# An antibody Fv against an archaeal winged helix protein

The starting design was an antibody Fv with a heavy chain (HC) and a light chain (LC), modelled against a winged helix DNA-binding domain-containing protein from unclassified Candidatus Micrarchaeota. Structures and outcomes here are all computed predictions, and none was confirmed by experiment.

Target sequence, possibly a single domain: MPASLPDIVSDSKALNSKVFSLPRLLILSSLDELPERESAQYRELKGALGLGDGVLFANLKALLQMGYIQEGEAKVEERNMTVYSIAKEGKEELKRLREWFLKWINLGGENEGHK

Starting design: VH: QVQLQQSGAELVKPGASVKLSCKASGYTLTRRYMNWVRQRPEQGLEWIGWILARFGTTQYNEKFKGKATLTTDTSSSTAYMQLSRLTSEDSAVYFCAREAAERVLDYWGQGTLVTVSA VL: DIVMTQSPATLSVTPGDRVSLSCRASQSIDDKVHWYQQKSHESPRLLIKYAKTLHSGIPSRFSGSGSGSDFTLSINSVEPEDVGVYYCQNGASDIPTFGAGTKLELK

Backbone model:
Amino acid sequence: MPASLPDIVSDSKALNSKVFSLPRLLILSSLDELPERESAQYRELKGALGLGDGVLFANLKALLQMGYIQEGEAKVEERNMTVYSIAKEGKEELKRLREWFLKWINLGGENEGHK
Amino acid sequence: QVQLQQSGAELVKPGASVKLSCKASGYTLTRRYMNWVRQRPEQGLEWIGWILARFGTTQYNEKFKGKATLTTDTSSSTAYMQLSRLTSEDSAVYFCAREAAERVLDYWGQGTLVTVSA
Amino acid sequence: DIVMTQSPATLSVTPGDRVSLSCRASQSIDDKVHWYQQKSHESPRLLIKYAKTLHSGIPSRFSGSGSGSDFTLSINSVEPEDVGVYYCQNGASDIPTFGAGTKLELK
């Protein structure tokens, strides 16, 4: 069914607007794409997303505080490295966001091609 | 046992392209950065770039952008570097090197000599 | 980019000598410097990681010291097989950079 603006507005009430930022969406998406039980190091995320340290660190901290990602340790070359993975709550929020975006893209059906 | 086996020497003409290979064994290629390093005759080490296949990402030394292209083939556990529009200044030995952590290059291939000659 | 400056460019030694090779980073990199040895016609090999940690299989005559921006590789009793070029490498930034190398040769 074509989405309507009232439906999109109503459905948006279930979203966490604090996740609705480009860095946070990219971090969650990158971690969600990992094979099960895999985690990513800070520098792997930095390189993959092309984010500066300040931006990356602040957004990882925010996602940790929201409970959408988890922090752990992995041993590499006799050093413990901080690693990150997506939490269940983060997967669920990302799913809600993707479903909402699909509706928004289809707003008004075929008649929304141009302004 | 980690090993990096590089392809054999190349003798090519100016303007040609060459694709060098680095076959990895003893670890999962996609889980580590693979770095490429150039050494021209009697000169030091020049970092070319790295690839991290599990995220599909590359980074290049600005000097090599447009010259080098890094790829991997996960099914054969092989990293590749294509060098294009070769000139005599590209004549060098080219190494692949695995990255352990924080740019520690713990295993190196034996090097591939590329000679560009008319 | 972080510049790694090595000195001296060449060091001529006699077997048994204690030698020190200097590496200076253009800004503080904590302990994130790595050292490599390259013998003639060979690949580089990792000697020391994180300024001071000897890599597995490297003889104990090699040691590293320093932190911040000033680092030293030491060989406490040089052997003829130690002839080659020694490179330090910045490990702190996303883009690795190498020093120009110190050539160790016998008198």

Numbering is sequential along each chain rather than by an antibody scheme, and residues without HC or LC belong to the target.

HC CDR-H1 and CDR-H2 lay against the target helix spanning R43 to A48 and the loop containing E38. CDR-H3 reached from R43 to the strand and loop residues V76 through M81, where the LC also made contact. Each trial mutated the best design so far, called the incumbent.

## CDR-H2 and CDR-H3 at the helix and strands

Trial 1 made HC L52I in CDR-H2, where leucine packed against E44. Predicted binding was diminished, and the variant had no reliable pose. Isoleucine branches closer to the backbone than leucine, so its shape may have suited this spot less well.

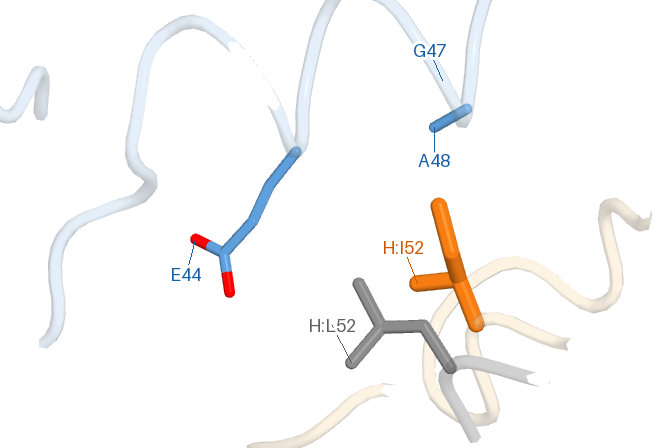
HC L52I near target E44, G47 and A48, with the old side chain gray, the new one orange and target residues blue. Dashes in these pictures mark polar contacts in a single prediction; the description keeps to bonds found in a majority of the models.

Trial 2 made HC T57S, trimming a CDR-H2 threonine that rested on A48. The mutation was predicted to benefit binding and joined the incumbent. Serine only grazed G47 and A48, while E77 exchanged its salt bridge with HC's partner chain, at LC K49, for one with HC R32. LC K32 also came near the like-charged R79. Losing a methyl group perhaps let CDR-H2 settle more comfortably against the helix.

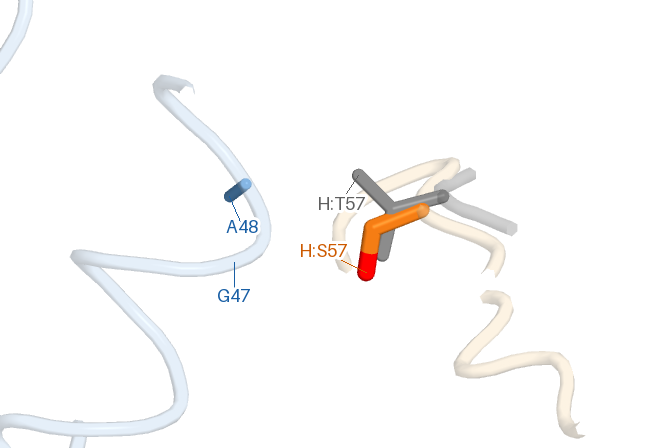
HC T57S beside target G47 and A48.

Trial 3 made HC A101D in CDR-H3, where alanine lightly touched V76. The modelled interaction lost a great deal of strength, and no dependable pose emerged. A carboxylate would plausibly be costly beside hydrophobic V76 and near acidic E77.

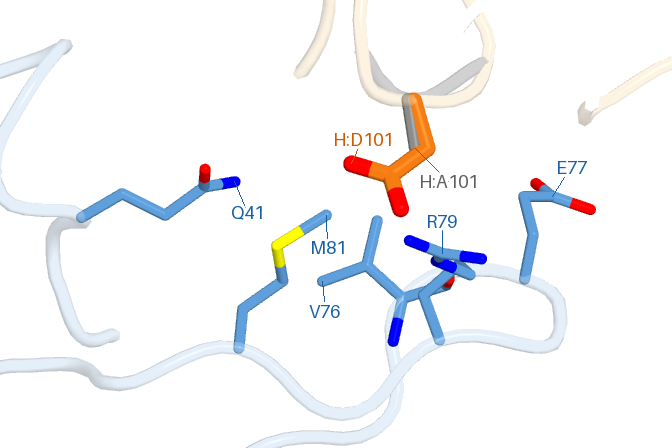
HC A101D laid onto the earlier design's pose, with target Q41, V76, E77, R79 and M81.

## CDR-H1 and the surrounding contacts

Trial 4 made HC Y33K, replacing a ring that lay against E44. Predicted binding fell sharply, and the variant could not be placed with confidence. Although lysine might seem a natural partner for glutamate, it gave up the flat packing surface and may have put positive charge too near R43.

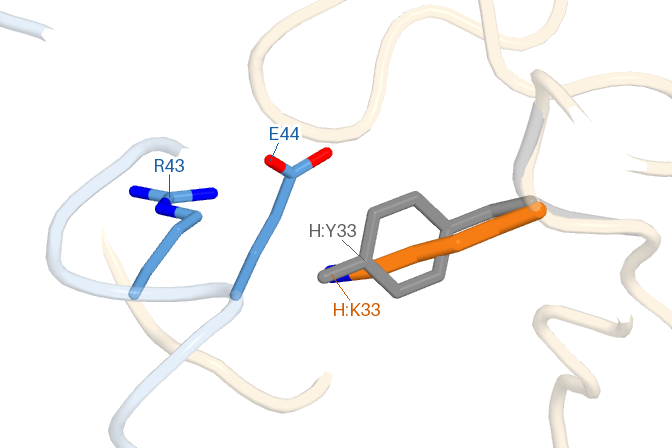
HC Y33K laid onto the earlier design's pose, with target R43 and E44.

Trial 5 combined HC R32G, LC Y50R and LC D94N. The old residues respectively formed a salt bridge with E77, packed on R79 and brushed K46. Together, the mutations were predicted to be detrimental. HC G32 made a backbone hydrogen bond to E44, and neither new LC residue held a steady contact. HC R31 and HC Y33 gained bonds around the helix, but HC A100, HC E102 and LC D31 lost contacts with E77, M81 and R79, respectively. The binder seemed to have shifted away from the strands, though no single mutation could be blamed.

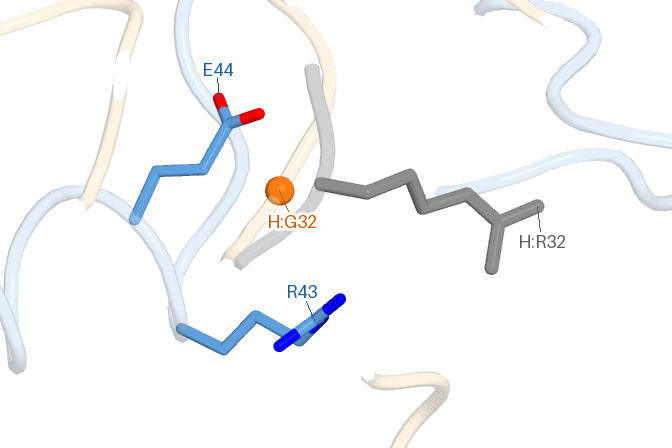
HC R32G with target R43 and E44, the old binder laid onto the new pose.

Trial 6 made HC R31Q, removing an arginine that packed against E38 and formed a salt bridge with it. The modelled interaction kept about the same strength, and the incumbent stayed. Glutamine hydrogen-bonded to E38, and E77 switched back from HC R32 to LC K49. A neutral hydrogen-bond donor apparently served E38 about as well as a charged one.

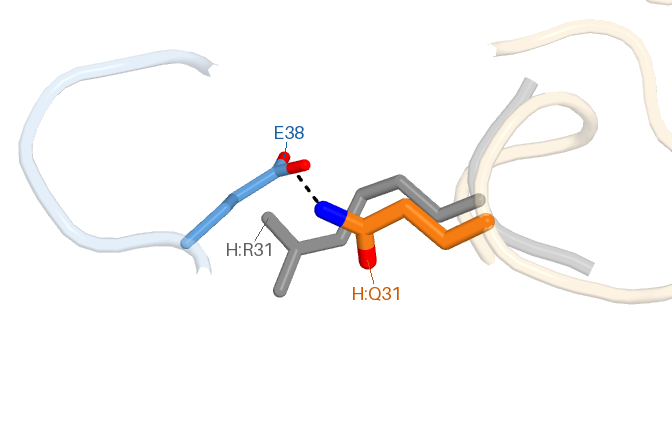
HC R31Q beside target E38.

Trial 7 made HC R32G alone, removing the side chain that paired with E77. Predicted binding was diminished, with no trustworthy pose. Glycine offers no side-chain contact and makes a backbone more flexible, so it may have loosened CDR-H1.

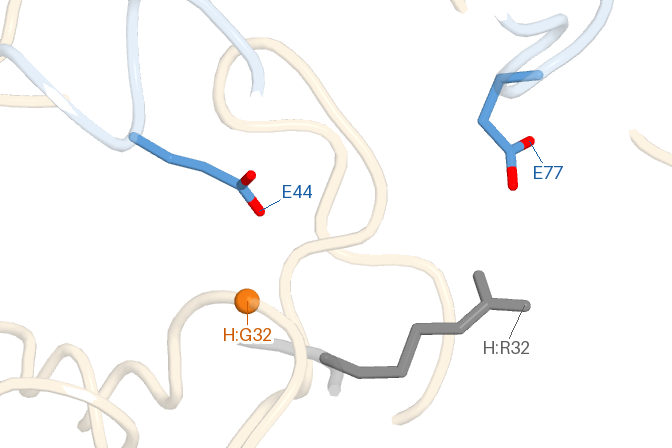
HC R32G with target E44 and E77.

Trial 8 made HC S57F, where serine just reached G47 and A48. This was predicted to be strongly detrimental, and the pose became uncertain. With serine favored over both threonine and phenylalanine, the likely explanation was a lack of room against the helix.

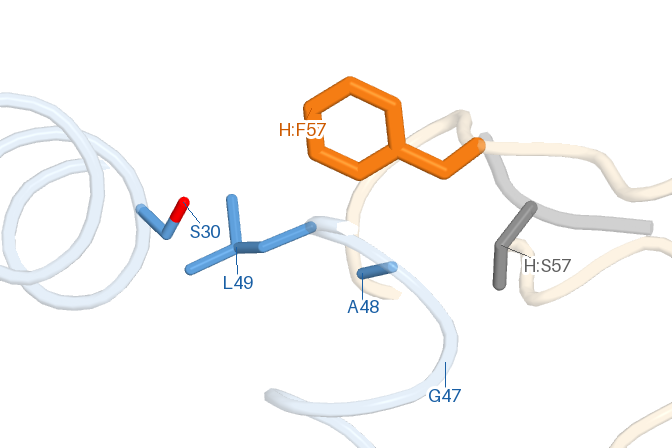
HC S57F with target S30, G47, A48 and L49.

## CDR-H3 and HC 33 around R43 and R79

Trial 9 made HC R103Y, replacing a CDR-H3 arginine that sat close to the like-charged R43. The modelled interaction gained greatly in strength, and the variant became the incumbent. Tyrosine packed on R43 and hydrogen-bonded to it, probably turning repulsion into attraction, since aromatic rings pair well with arginine's flat, charged tip. Elsewhere, LC K32 drew away from R79, and E77 again traded HC R32 for LC K49.

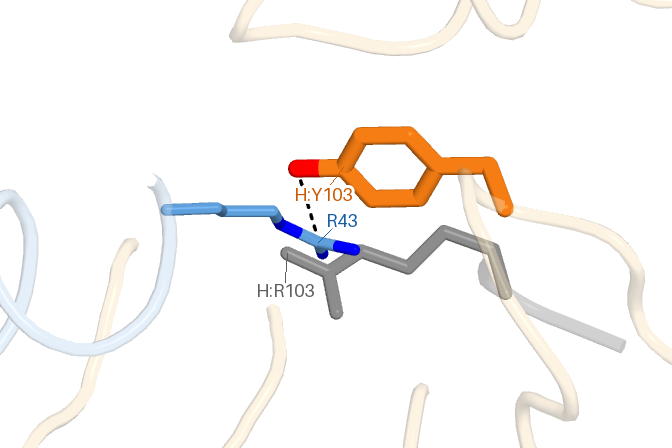
HC R103Y beside target R43.

Trial 10 made HC E102W, where glutamate formed a salt bridge with R79 and packed on M81. Predicted binding was greatly diminished. Tryptophan still touched M81, but the salt bridge was gone and LC K32 approached R79. The negative charge probably mattered both as a partner for R79 and as a buffer between those positive residues.

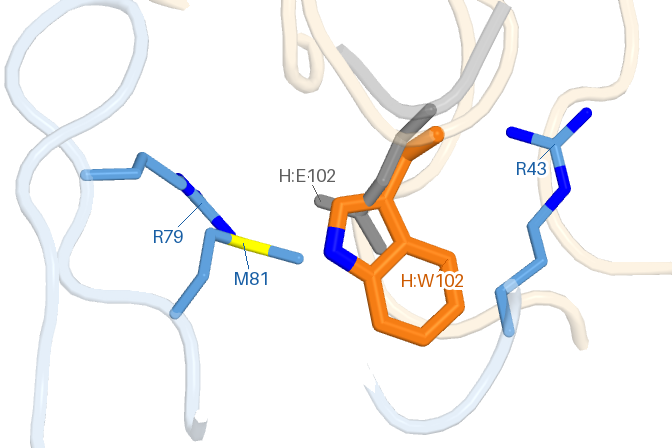
HC E102W with target R43, R79 and M81.

Trial 11 made HC Y33F, removing the hydroxyl from a ring packed against R43 and E44. This was predicted to be detrimental. Phenylalanine kept that packing and reached G47, and some new packing appeared elsewhere. However, HC R54 lost its salt bridge to E44 and its hydrogen bond to the S39 backbone, while HC F55 left A40. The cost may have come from this disturbance of CDR-H2.

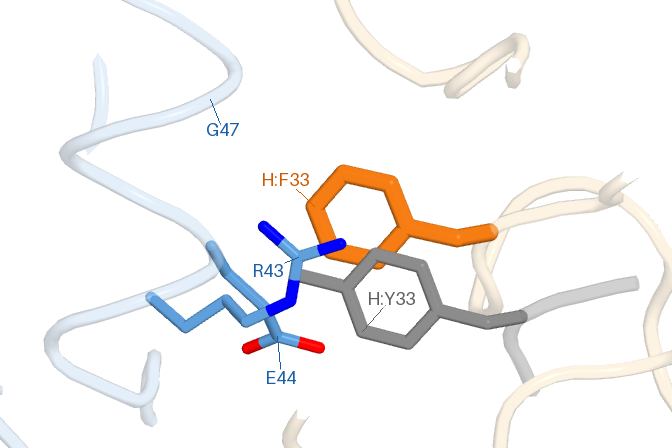
HC Y33F with target R43, E44 and G47.

Trial 12 combined HC Y33F, HC V104A and HC D106Y. The tyrosine packed on R43 and E44, the valine had no steady target contact, and the aspartate lay near the like-charged E77. The modelled interaction gained strength, and all three mutations entered the incumbent.

HC F33 kept the ring's packing, HC A104 made no steady contact, and HC Y106 hydrogen-bonded to E78 and the E77 backbone. E77 left LC K49 and formed salt bridges with HC R32 and HC R98, while HC A101 packed on R79. Removing an acid beside the acidic loop was a plausible source of the gain, but neither HC D106Y nor HC V104A was tested alone.

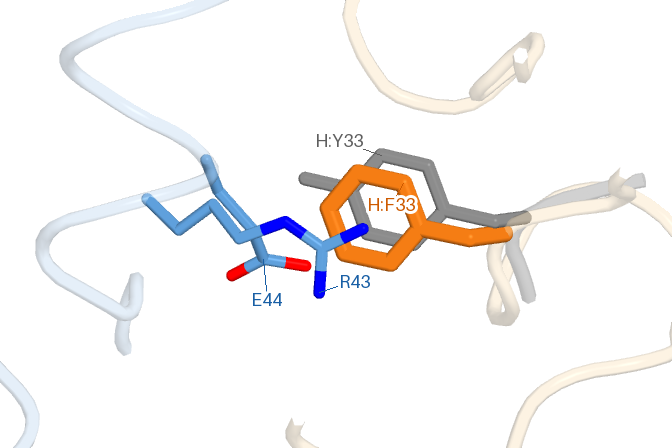
HC Y33F beside target R43 and E44.

## Charged contacts across both chains

Trial 13 made HC R32F, where arginine packed on E77 and formed a salt bridge with it. Predicted binding was roughly preserved, and the incumbent stood. Phenylalanine only skimmed V76 and E77, so the bridge looked dispensable, perhaps because HC R98 also served E77. Taken with the earlier glycine result, this suggested that having a substantial side chain mattered more than its charge.

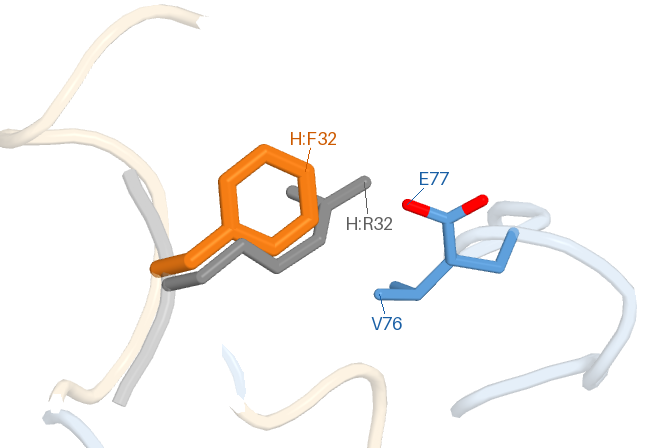
HC R32F with target V76 and E77.

Trial 14 made HC Y103R, restoring arginine where tyrosine packed on R43. The reversal was predicted to be strongly detrimental. Arginine also packed on R43 but brought back the like-charge pairing, and added packing by HC W50 and HC R54 did not compensate. This supported repulsion as the explanation in trial 9.

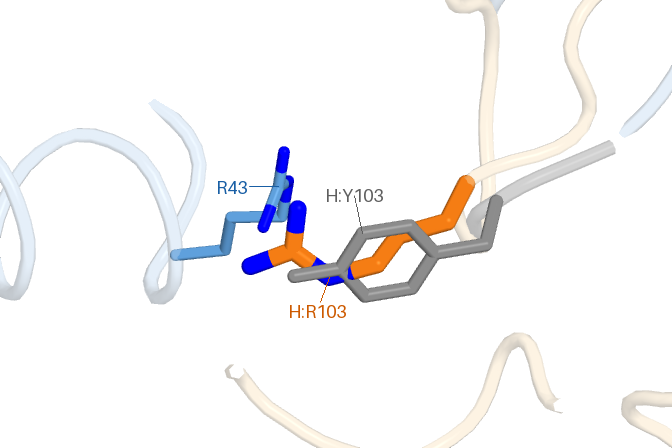
HC Y103R beside target R43.

Trial 15 combined HC E102Q, LC Y50F and LC D94N. HC E102 paired with R79 and touched M81, LC Y50 packed on R79, and LC D94 formed a salt bridge with K46 while lying near D53. The modelled interaction lost much of its strength. The new residues packed on M81, R79 and K46, respectively, but both salt bridges disappeared. LC K32 neared R79, and HC F55 and HC A101 lost some packing. The result echoed trial 10, although the mutations' effects could not be separated.

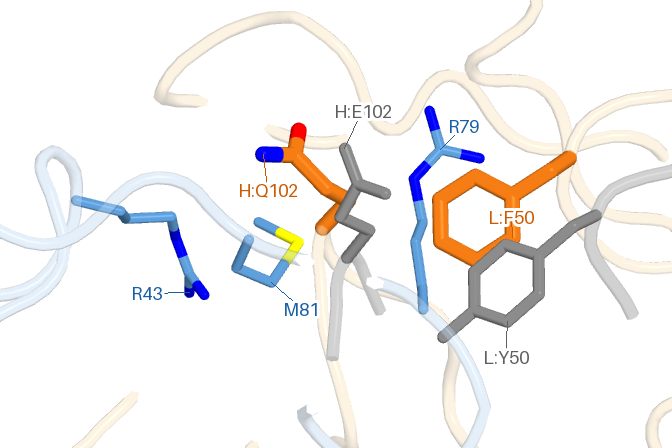
HC E102Q and LC Y50F with target R43, R79 and M81.

Trial 16 made LC K32R in CDR-L1, where lysine scarcely touched R79. Predicted binding was about the same, and the mutation was not kept. Arginine sat close to the like-charged R79, and the contacts did not explain why that was tolerated.

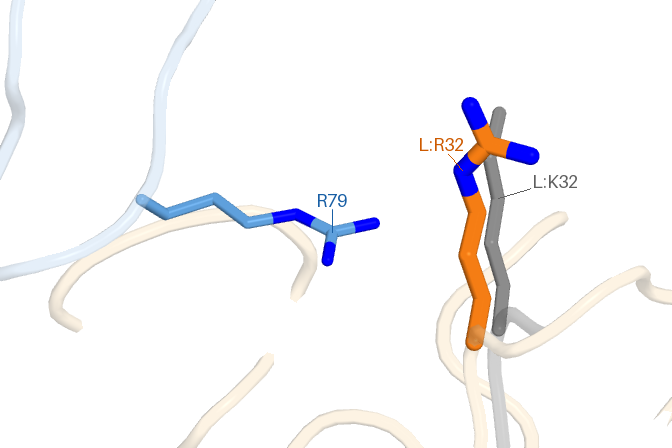
LC K32R beside target R79.

## The whole interface

The best design came from trial 12, carrying HC Y33F, T57S, R103Y, V104A and D106Y with an unchanged LC. Its interface was confidently modelled, and its predicted binding was far better than the starting design's.

Final design: VH: QVQLQQSGAELVKPGASVKLSCKASGYTLTRRFMNWVRQRPEQGLEWIGWILARFGSTQYNEKFKGKATLTTDTSSSTAYMQLSRLTSEDSAVYFCAREAAEYALYYWGQGTLVTVSA VL: DIVMTQSPATLSVTPGDRVSLSCRASQSIDDKVHWYQQKSHESPRLLIKYAKTLHSGIPSRFSGSGSGSDFTLSINSVEPEDVGVYYCQNGASDIPTFGAGTKLELK

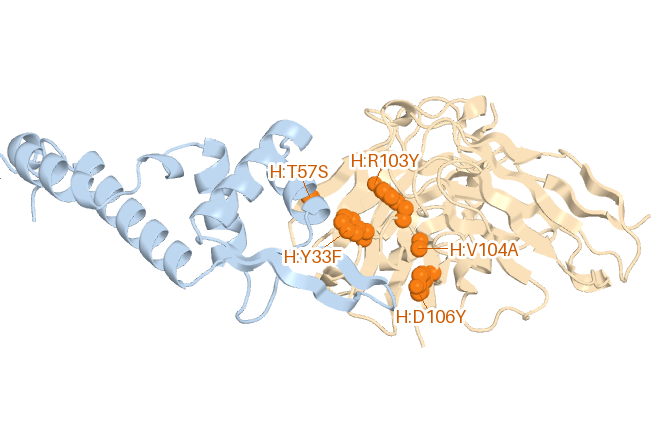
The whole final complex, with the target pale blue, the binder pale orange and side chains differing from the start as orange spheres.

The predictions favored acidic or aromatic partners for the target's arginines. The clearest preferences were tyrosine over arginine at HC 103, facing R43, and glutamate at HC 102, facing R79. HC E99, LC D31 and LC Y50 supported those same arginines.

Along the helix, the predictions favored a ring at HC 33, leucine at HC 52 and a small serine at HC 57. HC R54 and HC F55 contributed salt bridges and packing but were never varied. Near V76 and E77, the favored design had alanine at HC 101 and, as part of a combined change, tyrosine at HC 106. HC 31 tolerated glutamine, and HC 32 tolerated phenylalanine.

The predictions argued against positive charge beside R43, loss of the acid facing R79, aspartate at HC 101, bulk at HC 57 and glycine at HC 32.